Minibinder design against Bacteroidota peptide deformylase

The target is peptide deformylase from Bacteroidota.

Target sequence: MIYPIVAYGNPVLRKECDEIDEGKDISELIENMFQTMYAAKGVGLAAPQIGKSLRLFVVDATPFSEDEPEGEFEKIDFSKLKQLKKVFINPIIEDQMGQKWPFSEGCLSIPGIREDVVRKSEIEVSYFDENWNFKEEVFRGVGARIIQHEYDHIEGVLFTDHLNPFKRQLLKRKFTDISKGKVDVDYKMKFIR

Starting binder: QTPYEKYLEAQLNKLMEEIEEMLKNGEIDDDEYEYFFDLFEEAIDNGNYEKFIKKARKFLKKR

Predicted complex (target, then binder):
Amino acid sequence: MIYPIVAYGNPVLRKECDEIDEGKDISELIENMFQTMYAAKGVGLAAPQIGKSLRLFVVDATPFSEDEPEGEFEKIDFSKLKQLKKVFINPIIEDQMGQKWPFSEGCLSIPGIREDVVRKSEIEVSYFDENWNFKEEVFRGVGARIIQHEYDHIEGVLFTDHLNPFKRQLLKRKFTDISKGKVDVDYKMKFIR
Amino acid sequence: QTPYEKYLEAQLNKLMEEIEEMLKNGEIDDDEYEYFFDLFEEAIDNGNYEKFIKKARKFLKKR
């Protein structure tokens, strides 16, 4: 099942999401979230983006591993990206470390906008996987970036909140156009109306 | 742009951020958020920030 993606302006995108009771069978929800993400050609999807205020997101960065790198990033980053198809249930970013670096972010809920966002390059995350096994991992680089972006969603934060005030002001008209359904995308969306 | 217009723009953005924080904290419901979000969009569309600012200030003062 493919869910409509909730557009900017919907209150569900601004809430702190609820934890999921340990051991709850959410396997169908997880499968549908991956299908929804793939249909929209995304690399991450958080539950609030499908209208569910749950501390749950999915990531599949394996498409990045399909492009052969040029220059210095090739083997180690792509090797780790090949392994980055994961489910994050009740995640906590325990620490953020390393240098701050800019990376171009976009969001399925805010289509047609990509902006550089500065975040730290490394994170330590505790979470449960799709089998309710507890995990504790350090992610770096692009993998960390995708997870930081999705984690913001379950905290009611959008990537555009990290932009400087002048850039946010310049984008206000585009944001209102998105909330009204003035978008050009090939995936199903739900608007606040 | 006059200094007063810059002031109104800054107040608009500040007040909408406060409303977003209230929703995040569970201090307002979806209907209250949507009401102010609609007024905020109207202000962006027509440039009349004063209607939003007056309504938001009155609401926040009641708390």

All structures and binding outcomes here are computed predictions, and none comes from an assay.

1. With K24R, predicted binding improves. In helix 1 of the binder, the lysine lies against target E16 and hydrogen-bonds to the backbone of target E155. Arginine keeps both contacts and also reaches the backbone of target G156. Its broader head has more hydrogen-bond donors, which may outweigh the cost of sitting near the positive target R14. This mutant becomes the running best.

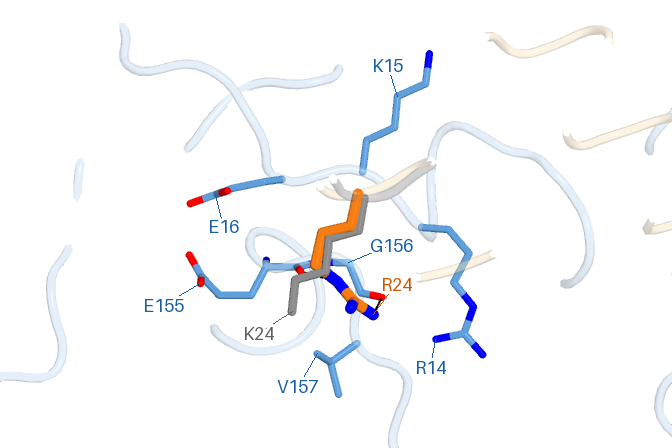
K24R near target R14, E16, E155 and G156, with the old side chain in gray, the new one in orange and target residues in blue. In every panel, a dashed line is a polar contact in that particular model; the text counts only contacts that most of the models share.

2. From what the model says, F37N likely diminishes binding. The phenylalanine, in helix 2, rests against target Y8, G9, S179 and I192, and with asparagine the binder can no longer be placed reliably. A small polar side chain is probably a poor substitute for a ring on this largely nonpolar patch. F37 stays.

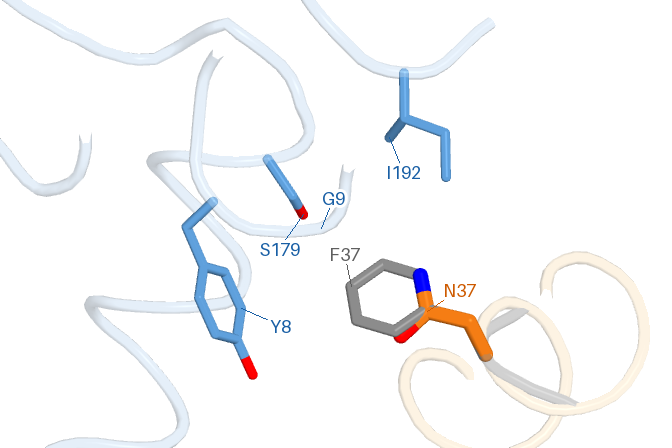
F37N overlaid on the earlier design's pose, with target Y8, G9, S179 and I192.

3. If E20I is introduced, binding is expected to improve. This helix 1 position gives up a salt bridge with target R14 but still lies against that side chain, whose carbon stem plausibly suits a compact hydrophobic partner. Elsewhere, binder Y33 gains a hydrogen bond to the backbone of target G9, and binder R24 loses its bond to target G156. The change is kept.

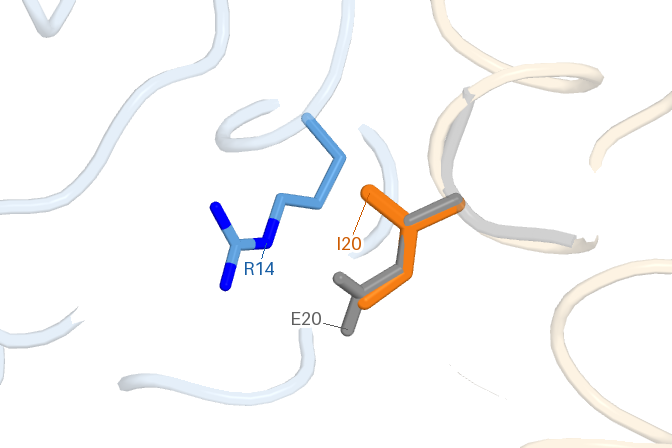
E20I beside target R14.

4. The F37L mutant probably binds much worse. Leucine keeps the position hydrophobic, yet the model again cannot settle on a pose. Together with F37N, this suggests that the patch around target Y8, G9, S179 and I192 needs the size or flat face of the ring, and that hydrophobicity alone is not enough. The running best is unchanged.

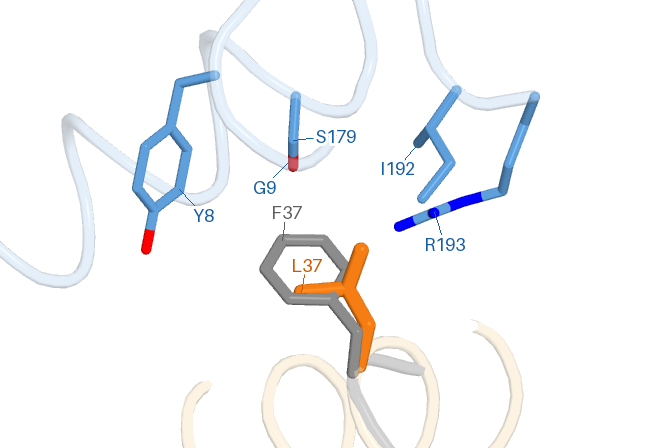
F37L overlaid on the earlier design's pose, with target Y8, G9, S179, I192 and R193.

5. With D38L installed, the design is predicted to be a better binder. The aspartate in helix 2 forms a salt bridge with target R193, whereas leucine lies against the same residue. As at binder position 20, nonpolar contact with an arginine seems to be worth more than the charge pair, perhaps because water competes for exposed charges. L38 joins the running best.

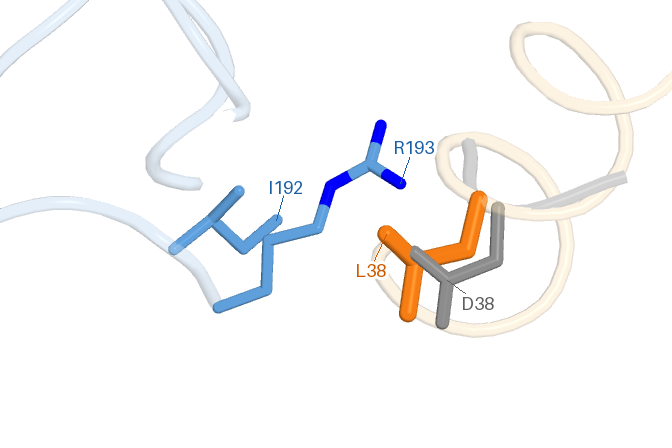
D38L beside target I192 and R193.

6. For the mutant carrying N13D and L23M, predicted affinity improves. Both changes are in helix 1. N13 hydrogen-bonds to target Q169 and K172, while D13 forms a salt bridge with K172. The longer, more flexible M23 keeps the leucine's contacts with target P11 and K15 and adds R14. Binder R24 also gains backbone-to-backbone hydrogen bonds with target R14 and E16, although binder Y33 loses its bond to target G9 and binder F40 eases away from target K172. Neither change can be credited alone, and both are carried forward.

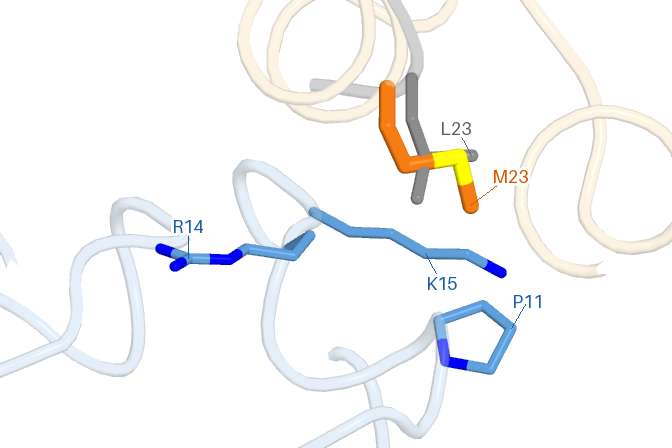
L23M among target P11, R14 and K15.

7. With E34G and L38M together, binding drops in the model. In helix 2, E34 lies against target P11 and I192, but glycine only grazes I192. Methionine fails to keep the leucine's hold on target R193. The salt bridge from binder E17 to target R168 also goes, as do the backbone-to-backbone bonds of binder R24. Lost surface contact and glycine's tendency to loosen a helix may both contribute, but the two changes cannot be separated. Neither is kept.

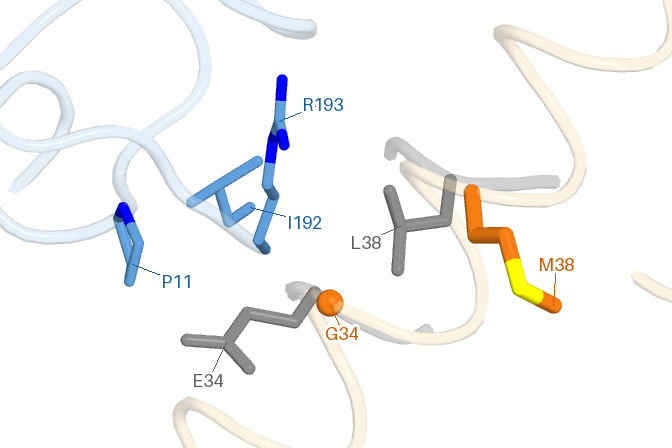
E34G and L38M with target P11, I192 and R193.

8. According to the model, Y35F likely diminishes binding sharply. Y35, in helix 2, has no lasting contact with the target, yet removing its hydroxyl leaves the binder without a dependable pose. The contacts do not explain this, though the hydroxyl might support the binder's own fold. Y35 stays.

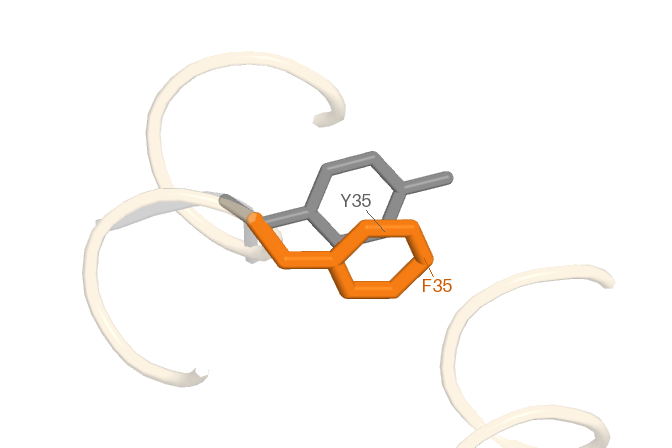
Y35F overlaid on the earlier design's pose, with no target residue close enough to be drawn.

9. If E41V is introduced, predicted binding stays about the same. The helix 2 glutamate touches target T176, hydrogen-bonds to S179 and forms a salt bridge with R193. Valine loses the polar links and sits against target T176 and K180, while binder F40 and I44 make more contact with the same target helix. The added packing appears to balance the loss, and the running best keeps E41.

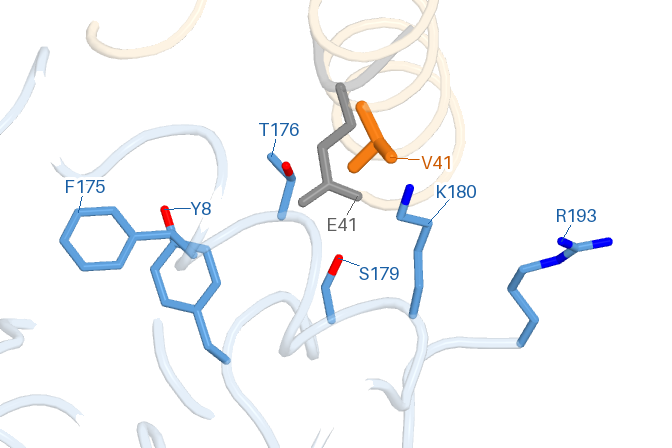
E41V near target T176, S179, K180 and R193.

10. The E17D mutant probably binds about equally well. Aspartate is shorter by one carbon but still makes the salt bridge from binder helix 1 to target R168, whose long, flexible side chain can presumably make up the distance. The change is not carried forward.

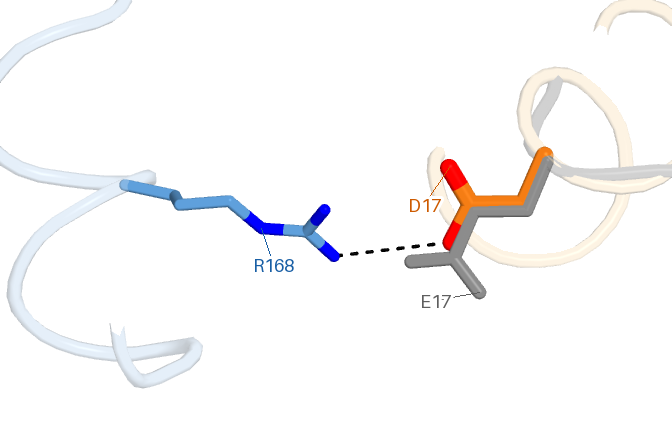
E17D beside target R168.

11. With E34R and E41Q installed, the design is predicted to be a roughly equivalent binder. R34 leaves target P11, keeps contact with I192, and lies along R193 while hydrogen-bonding to its backbone. Q41 keeps the hydrogen bond to target S179 and touches K180, but gives up the salt bridge with R193. Binder L38 shifts from target R193 to I192. Helix 2 seems able to rearrange these contacts at little net cost, although opposing effects could be cancelling. Neither change is adopted.

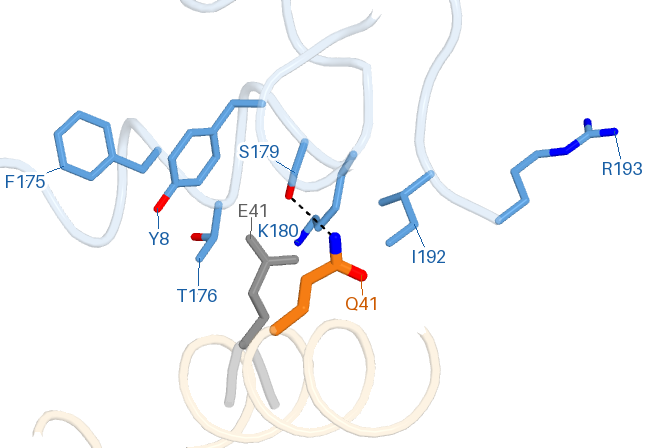
E41Q near target T176, S179, K180 and R193.

12. For the I20F mutant, predicted affinity declines steeply. Phenylalanine still lies against target R14, but other helix 1 contacts suffer. Binder E17 loses its salt bridge with target R168, binder M23 leaves target P11, and binder R24 rearranges its backbone bonds. The ring is probably too bulky to let the helix sit as it does with isoleucine, so I20 stays.

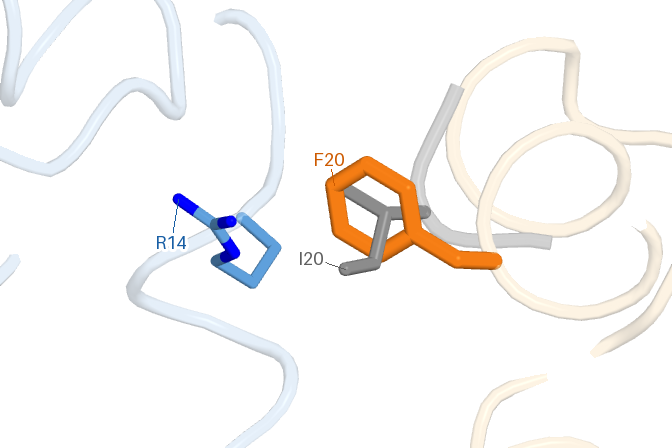
I20F beside target R14.

13. With M23K, modelled binding falls sharply. Methionine nestles among target P11, R14 and K15. With lysine the binder takes a different pose, in which K23 hydrogen-bonds to the backbone of target E155 and touches V157. The original site accommodates leucine or methionine, but its arginine and lysine probably repel another positive charge. M23 stays.

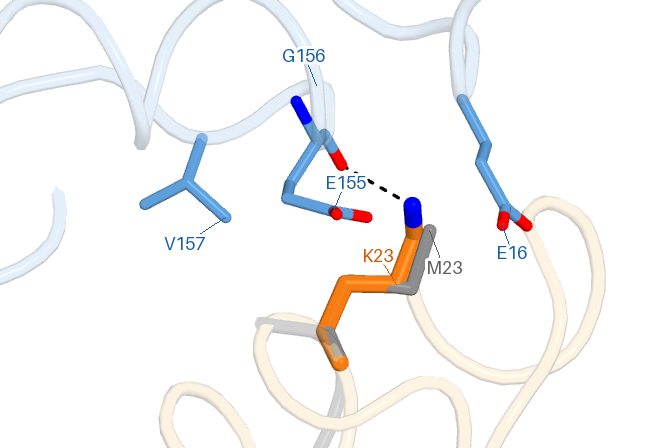
M23K with the two binders overlaid, near target E16, E155, G156 and V157.

14. From what the model says, E41V combined with I44V likely has little effect on binding. V41 again trades polar links for contact with target T176 and K180. Further along helix 2, V44 keeps the isoleucine's contact with target K172 and its backbone hydrogen bond to R173, and also lies against R173 and T176. Since E41V alone is predicted to be neutral, the smaller branched side chain at binder position 44 appears to be tolerated. The running best is unchanged.

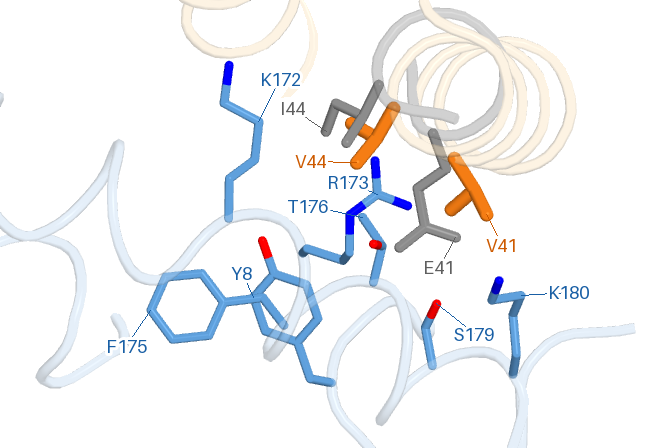
E41V and I44V along target K172, R173, T176, S179 and K180.

15. If F40Y is introduced, binding is expected to stay about the same. Either ring in helix 2 only brushes target K172, and the added hydroxyl finds no partner on the target. F40 is retained.

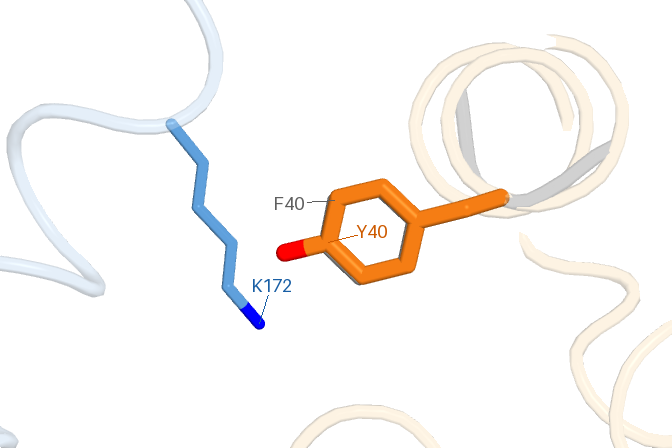
F40Y beside target K172.

16. The I44K mutant probably binds far worse. Lysine still touches target K172, but the backbone hydrogen bond to target R173 is lost. So are the salt bridges from binder D13 to target K172 and from binder R24 to target E155. A positive charge beside target K172 and R173 plausibly unsettles the whole interface, where isoleucine and valine fit without repulsion. The change is discarded.

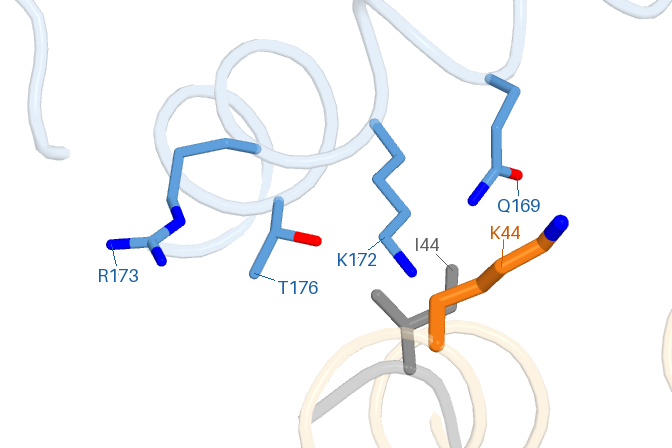
I44K near target Q169, K172, R173 and T176.

The best design overall is the mutant from trial 6, which carries N13D, E20I, L23M, K24R and D38L. It is predicted to bind far better than the starting binder, and its interface is modelled with confidence.

Final binder: QTPYEKYLEAQLDKLMEEIIEMMRNGEIDDDEYEYFFLLFEEAIDNGNYEKFIKKARKFLKKR

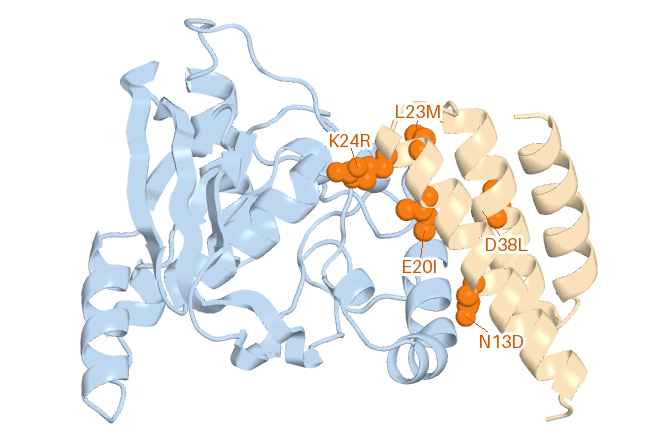
The final complex, with the target in pale blue, the binder in pale orange and the side chains that differ from the start as orange spheres.

The predictions favor a binder that covers this target's positively charged surface with well-fitted nonpolar side chains. In helix 2, they favor phenylalanine at position 37 against target Y8, G9, S179 and I192, leucine at 38 against target R193, and isoleucine or valine at 44 beside target K172 and R173. In helix 1, they favor isoleucine at 20 against target R14 and an uncharged chain such as methionine at 23 among target P11, R14 and K15.

Around these, the favored design places arginine at binder position 24, next to target E16 and E155. Acids at binder positions 13, 17, 30 and 45 pair with target K172, R168, K15 and K180, respectively, though 30 and 45 are never varied. There is some latitude in the binder: 17 accepts either acid, 40 accepts phenylalanine or tyrosine, and 41 does not need its charge.

The predictions argue against lysine at binder positions 23 or 44, a bulky ring at 20, a smaller side chain at 37, and glycine at 34 combined with methionine at 38. They also favor keeping binder Y35, even though it makes no lasting contact with the target.